Designing a minibinder against phasin

The target is a phasin from Mesorhizobium, or possibly one domain of it. The site is a long helical surface where hydrophobic side chains lie among polar and charged ones.

Target sequence: MSKVTGKSEMIENVEFSPADPSKVAERVRAVADQSIEQSKEIFSKLSSDAETAQTAVKSTFEMARSTGNELLVRTLAALQANAEAGFTHLEALVAVKSPSEFLELQAAFLRKQIENSAEHAKAIQALMLRASEDVSKPIKDAFEKAWEIRKAA

Starting minibinder, 85 residues: LLRAPRELLRRSLDMLAIDLIGANGDDFSRLTTEFEAGDLGGEKGEALRAANEEELRRREAARAEMRRRNAEENEAIIREALRSN

In silico complex, binder last:
Amino acid sequence: MSKVTGKSEMIENVEFSPADPSKVAERVRAVADQSIEQSKEIFSKLSSDAETAQTAVKSTFEMARSTGNELLVRTLAALQANAEAGFTHLEALVAVKSPSEFLELQAAFLRKQIENSAEHAKAIQALMLRASEDVSKPIKDAFEKAWEIRKAA
Amino acid sequence: LLRAPRELLRRSLDMLAIDLIGANGDDFSRLTTEFEAGDLGGEKGEALRAANEEELRRREAARAEMRRRNAEENEAIIREALRSN
């Protein structure tokens, strides 16, 4: 019996599909779960007080939530842009008068779709890089604070 | 021309955004609550979980009402678009 589960395997290869918003939400949840587990492991090994660890975990949750919302907004904006381009294209096709004009419209539409997809992919990539930085910062700051406490003692 | 299909799609994507952003917020509320409830422990922890689940039920009910109203408005848009002389 083979089971495919969406739980904490942390597939290591997080793939994003801008065409499926429900899969986007699932991917965001997986990233958040991984971030939470990493935060817990680090702080369990530090001699810092529980208040510092709790604050870092809560900050990580909020950053993951905010990243997930931004990803959803970007994906839905891309879907809206694709739909608008599609409606604009259909309206142009209704008015077409020649086979050469038809081919020109098809080529223009294809170029627009490629451009829209490239813009979306770039936005997702940039968001994922920022999210990776934001998730690691509270952990780094807590580690540096623990190091300063030890140095001062 | 294509105004009604455009509007219906836009309204559908807006409702999807509300549902997905809400579900994401609910998931993180559960994560935060489990973290805090585990730290508190005992009756205080269980009280926190119960309060969170009550709040999430309210959020789900509000979104369900929004979906129902959105569907009714979409039907009105369809009826208006199909009305012709």

Every structure and every shift in binding here is a computational prediction, unchecked by experiment. Each variant is made from, and ranked against, the best design so far, called the template. Mutations are always in the binder, on its first helix unless noted.

1. F35A removes a ring resting on target Q54, V57 and F61. Does this variant gain or lose affinity? Result: It is predicted to lose a great deal. No reliable pose emerges, probably because alanine cannot cover this largely hydrophobic patch.

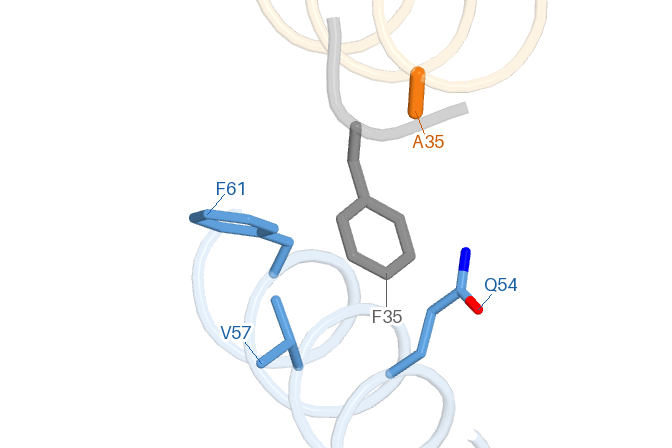
F35A beside target Q54, V57 and F61, with the old side chain gray, the new one orange and target residues blue. Dashes in these pictures mark polar contacts in a single prediction; the text counts only contacts that most of the models share.

2. R6S replaces an arginine that forms salt bridges with target E84 and E91, hydrogen-bonds to T88 and lies against F87. Does it help or harm binding? Result: It harms predicted binding severely. The binder cannot be placed with confidence, and serine is presumably too short, as well as uncharged, to replace those interactions.

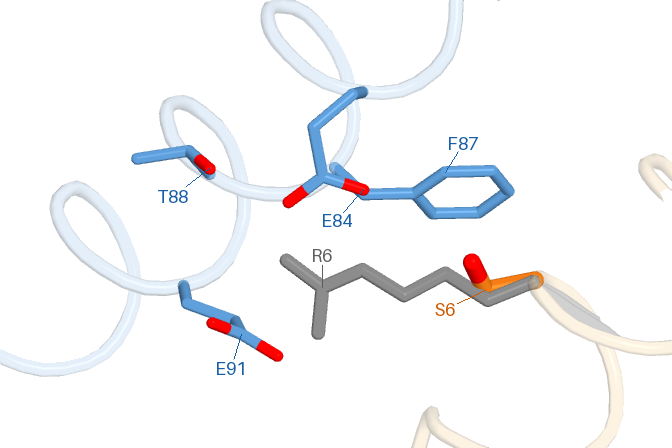
R6S overlaid on the earlier pose, with target E84, F87, T88 and E91.

3. L13I reshapes a contact with target L79 and Q80, while D27F removes a salt bridge to target R29. Which way does affinity move? Result: Upward, by prediction, and this variant becomes the template. I13 keeps both partners, and F27 makes no lasting contact. The salt bridge seems dispensable, but the contacts do not explain the gain, and neither mutation can be credited alone.

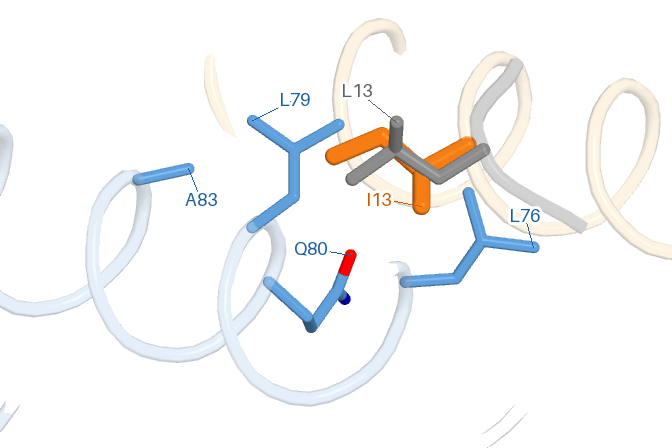
L13I among target L76, L79, Q80 and A83.

4. L9V shortens a side chain touching target A83 and F87. Would binding be weaker or stronger? Result: Stronger, as modelled, so V9 joins the template. It keeps only the F87 contact, but binder R10 gains a backbone hydrogen bond with target Q80, and binder A17 meets target L76. The smaller residue may let the helix settle closer.

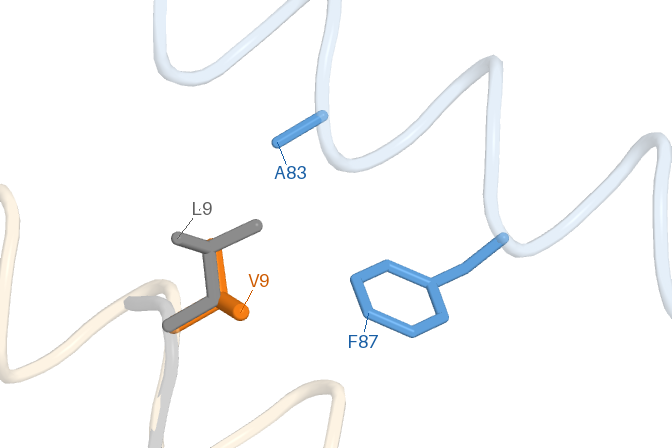
L9V beside target A83 and F87.

5. I13W enlarges the residue against target L79 and Q80. N24E replaces an amide that hydrogen-bonds to target N69 and the R65 backbone. Would you keep this variant or drop it? Result: Drop it; predicted binding suffers badly. No convincing complex forms. Tryptophan may be too bulky, and glutamate cannot donate hydrogen bonds as asparagine does, so either could be responsible.

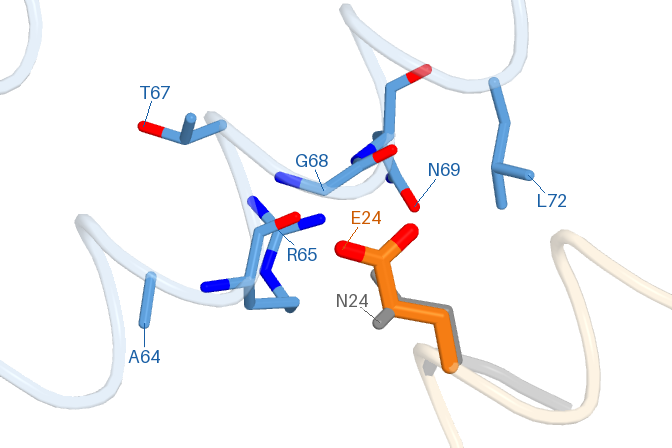
N24E overlaid on the earlier pose, near target R65, G68 and N69.

6. L2R charges a loop residue lying on target F87, L90 and E91, and R10L changes the residue with the backbone hydrogen bond to target Q80. Is affinity gained or lost? Result: Computed affinity falls steeply. R2 finds no stable partner, L10 only grazes target Q80, A83 and E84, and the binder shifts. New contacts with target P21, A32 and G68 apparently cannot compensate, and binder R6 loses its bond to target T88.

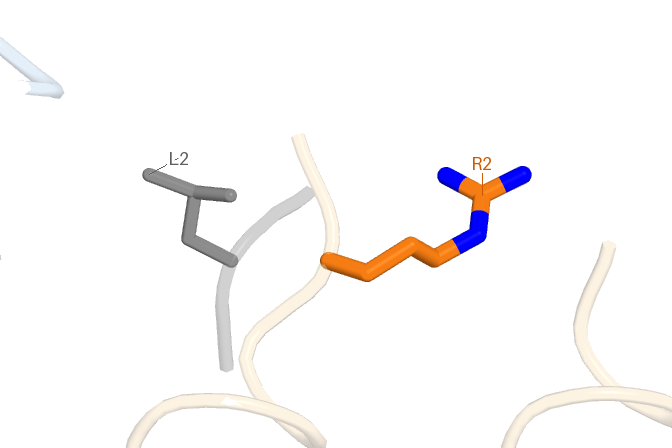
L2R, with the old binder overlaid on the new pose.

7. R6H replaces the arginine spanning target E84, F87, T88 and E91, while V9F enlarges another contact with F87. Does the pair help or harm? Result: It does great harm in the prediction, leaving no trustworthy pose. Lost salt bridges, crowding around target F87, or both could account for this.

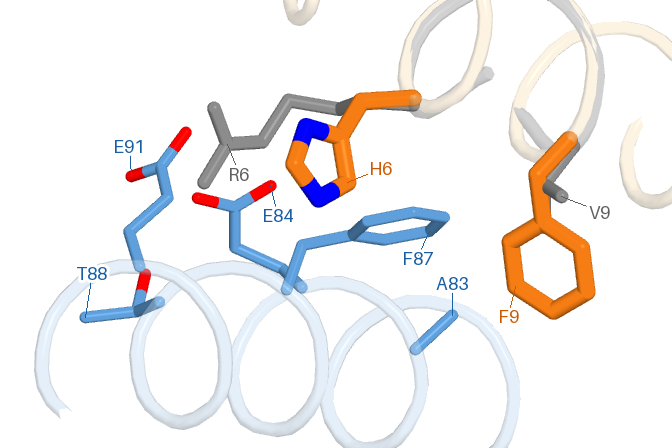
R6H and V9F overlaid on the earlier pose, near target A83, E84, F87 and E91.

8. R10L now comes alone, at the position with the backbone hydrogen bond to target Q80. In which direction does affinity go? Result: Downward, as computed. Leucine merely brushes target Q80, A83 and E84, a mostly polar patch that probably suits arginine better. The loss is milder than in variant 6, suggesting that L2R added damage there.

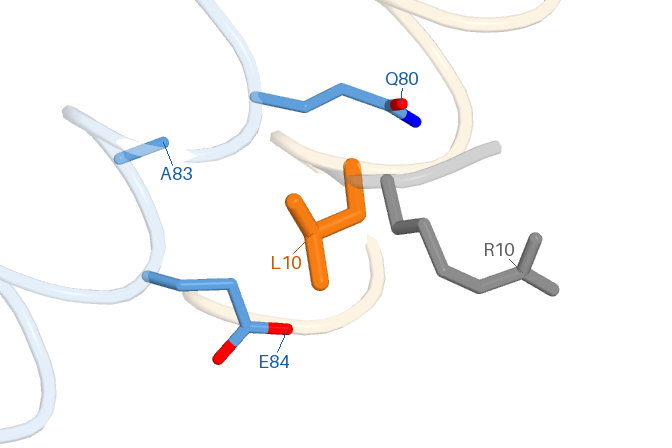
R10L beside target Q80, A83 and E84.

9. P5L changes a contact with target F87, and R6H replaces the arginine paired with target E84 and E91. Would this variant bind more weakly or more strongly? Result: More weakly, by prediction. L5 still touches target F87, and H6 rests on E84 and F87 without the salt bridges or the T88 bond. Those losses are a plausible cause, though the two mutations are not separated.

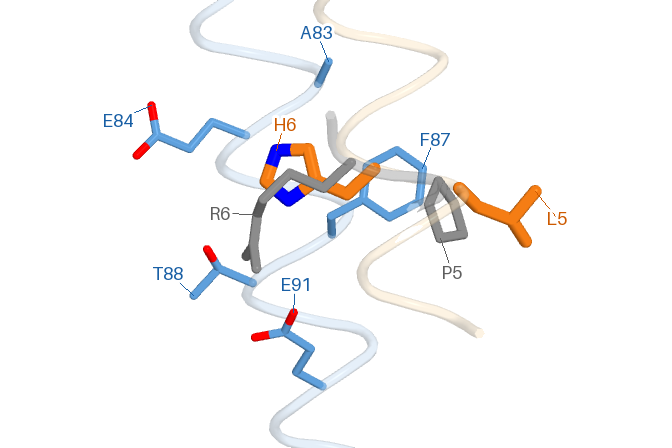
P5L and R6H near target E84, F87, T88 and E91.

10. N24Q lengthens the amide bonded to target R65 and N69, and L31M alters a residue that lies on target F61 in the template. Keep or drop? Result: Drop it; expected binding is far poorer, with no dependable pose. Both changes are conservative, which suggests that at least one position needs a precise length or shape.

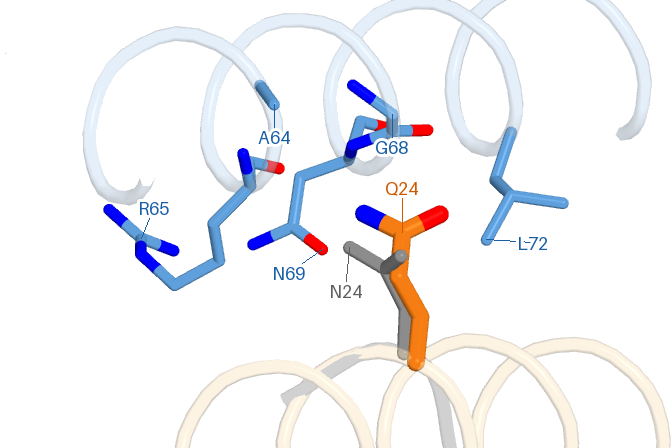
N24Q overlaid on the earlier pose, near target R65, G68 and N69.

11. I13A trims the side chain against target L79 and Q80. Does the variant gain or lose affinity? Result: It loses heavily in the model. A13 touches only Q80 and the binder moves, breaking hydrogen bonds from its R6 to target T88 and from its R10 and D14 to target Q80. Isoleucine probably braces this stretch of helix.

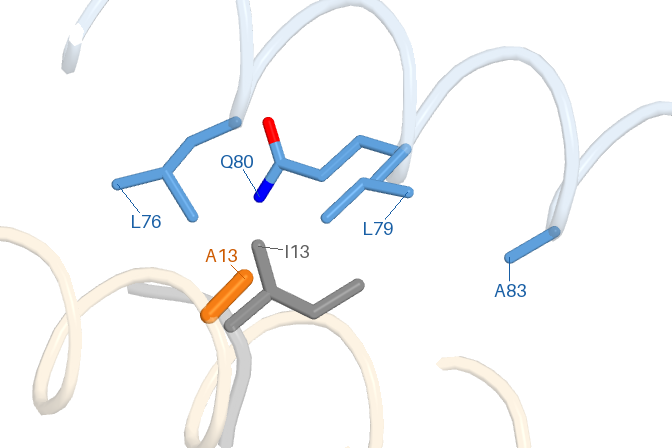
I13A among target L76, L79, Q80 and A83.

12. R6Y replaces the arginine bridging target E84 and E91, and A17T enlarges a contact with target L76. Is binding helped or harmed? Result: Predicted binding is badly harmed. Y6 lies on target E84 and F87, and T17 keeps L76, but the pose changes and binder L2 leaves target E91. The missing positive charge is a likely factor, although threonine may contribute.

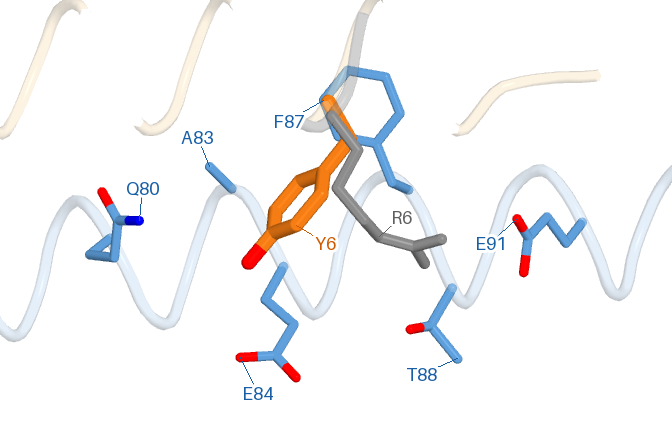
R6Y near target E84, F87, T88 and E91.

13. R6A strips away the side chain reaching target E84, F87, T88 and E91, while L16Y puts a ring where leucine meets target L76. Where does affinity head? Result: Sharply downward, by prediction. No credible pose is found. Given variant 2, losing arginine could be enough, so little can be concluded about Y16.

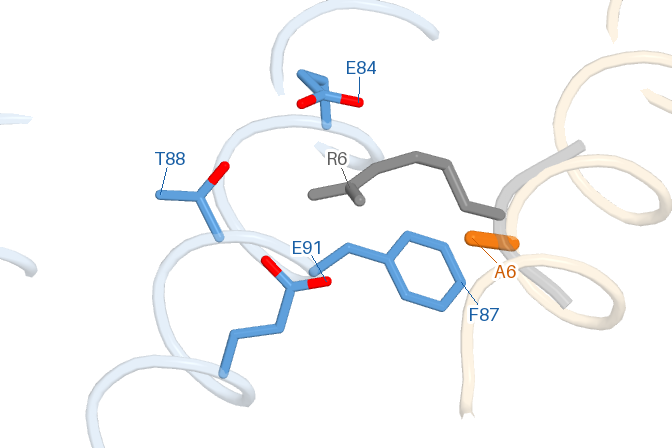
R6A overlaid on the earlier pose, with target E84, F87, T88 and E91.

14. L20Y replaces a leucine nestled against target L72. Should binding weaken or strengthen? Result: It is expected to weaken greatly. Y20 reaches target G68 as well as L72, but the binder is displaced, and its L2, R6 and R10 lose contacts with target L90, T88 and Q80, respectively. The larger ring may lever the helix out of position.

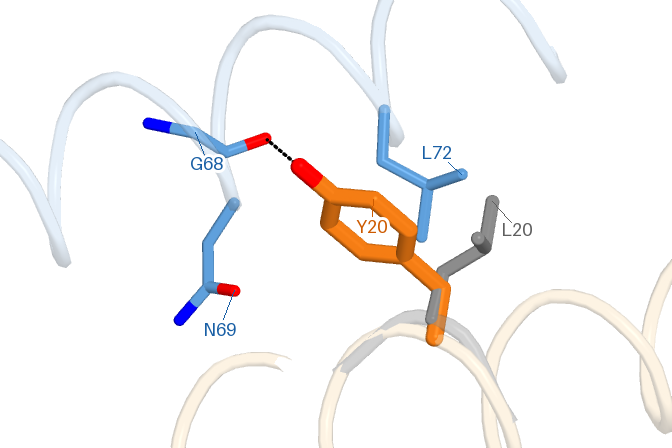
L20Y near target G68, N69 and L72, with the old binder overlaid on the new pose.

15. D39H replaces an aspartate hydrogen-bonded to target Q54. Would you keep it? Result: Keep it; predicted binding improves, and H39 enters the template. Histidine retains the hydrogen bond and also lies against Q54, while binder N24 gains contact with target G68. The ring probably adds contact surface without sacrificing the polar interaction.

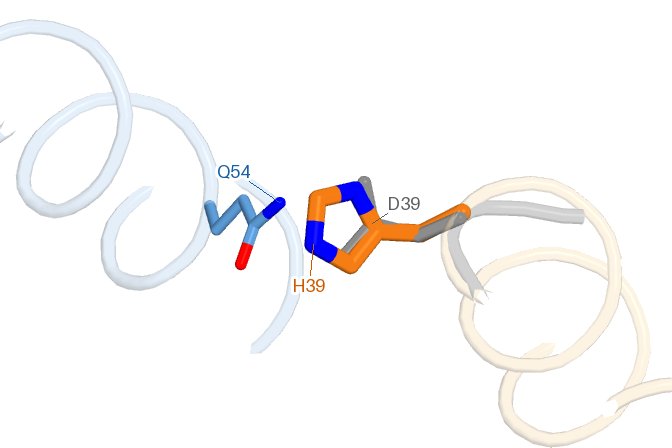
D39H beside target Q54.

16. P5S replaces the proline against target F87. Is there a gain or a loss of affinity? Result: A predicted loss. S5 still touches F87, and binder L16 and D19 pick up contacts among target P21, V24 and A25, but binder R6 no longer packs against target E84. Proline's rigid, nonpolar ring may position the start of the helix better.

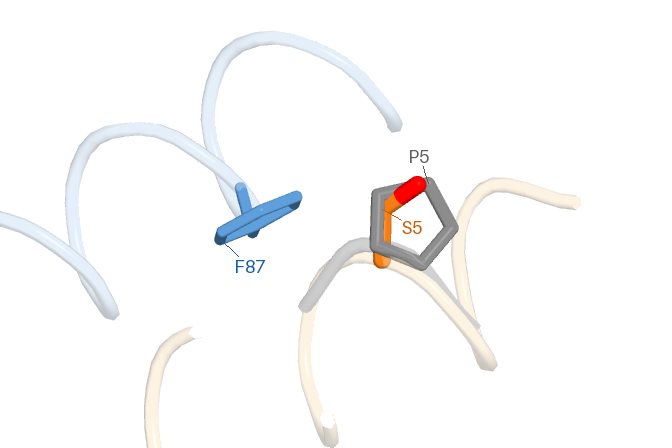
P5S beside target F87, with the old binder overlaid on the new pose.

17. F28D substitutes an acid for the ring lying across target F61, A64 and R65. Does it help or harm? Result: It harms modelled binding greatly, and the binder's placement becomes uncertain. Any attraction to R65 seems unable to repay the lost hydrophobic contact and the cost of burying a charge.

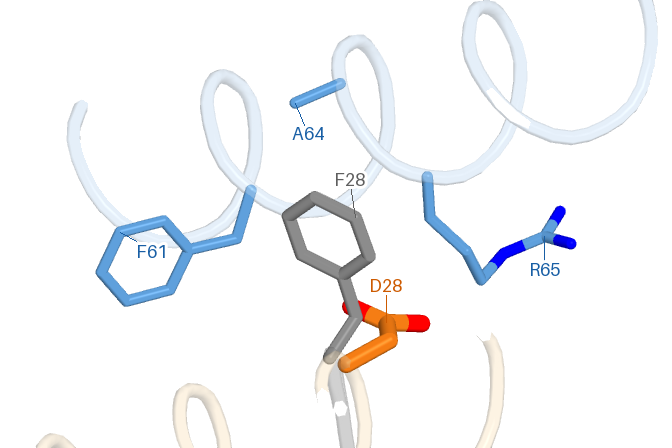
F28D overlaid on the earlier pose, with target F61, A64 and R65.

18. R6H replaces the partner of target E84, F87 and E91, and R10K changes the residue with the backbone bond to target Q80. Which way does affinity shift? Result: Far downward, as computed. H6 touches target E84 and F87 without salt bridges, K10 scarcely reaches target Q80, and binder D14 loses its hydrogen bond to Q80. Weakening two neighbouring polar clusters together may explain the size of the loss.

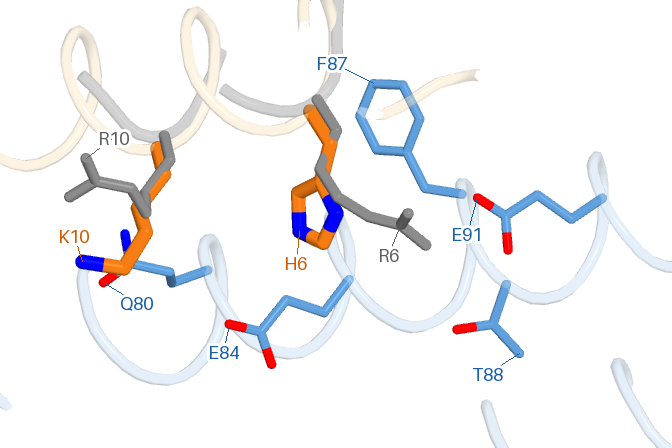
R6H and R10K near target Q80, E84, F87 and E91.

19. L20Y and L31Y replace leucines touching target L72 and F61, respectively. Would this variant bind more weakly or more strongly than the template? Result: Much more weakly, by prediction, with no well-defined pose. L20Y was already damaging alone, perhaps through crowding, so the effect of L31Y remains unclear.

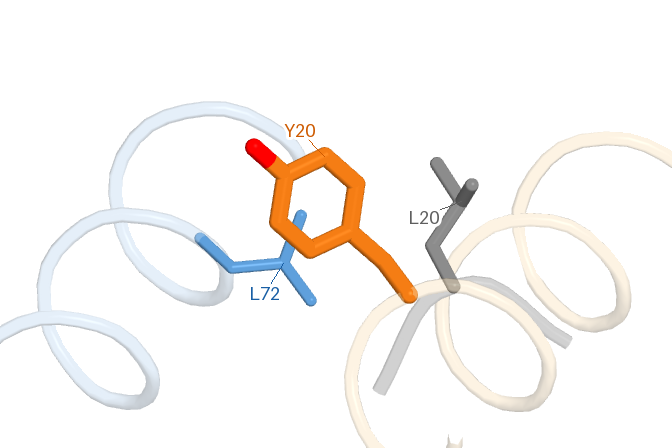
L20Y beside target L72.

The best design is variant 15, which carries L9V, L13I, D27F and D39H. It ranks far above the start, and its interface is predicted with confidence.

Final sequence: LLRAPRELVRRSIDMLAIDLIGANGDFFSRLTTEFEAGHLGGEKGEALRAANEEELRRREAARAEMRRRNAEENEAIIREALRSN

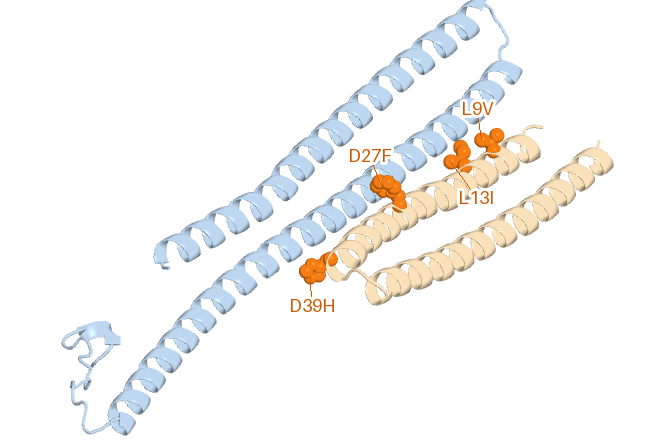
The final complex, with the target pale blue, the binder pale orange and side chains that differ from the start as orange spheres.

The predictions favor one long binder helix with polar anchors along a hydrophobic face. Near its start, they favor arginine at position 6 to pair with target E84 and E91, with binder L2, P5 and a compact V9 around target F87. Binder R10 and a medium-sized hydrophobic residue at 13 suit the region around target Q80.

Farther along, they favor leucine at 20 against target L72, phenylalanines at 28 and 35 around target F61, and histidine at 39 against target Q54. Binder N24, which hydrogen-bonds to target R65 and N69, and binder L31 also seem worth retaining, though neither is tested alone.

The predictions disfavor removing the charge at binder position 6, shrinking the side chains at 13, 28 or 35, and placing serine at 5, leucine at 10 or tyrosine at 20. Arginine at 2 and large rings at 9 or 13 also look risky, though that evidence comes from paired mutations.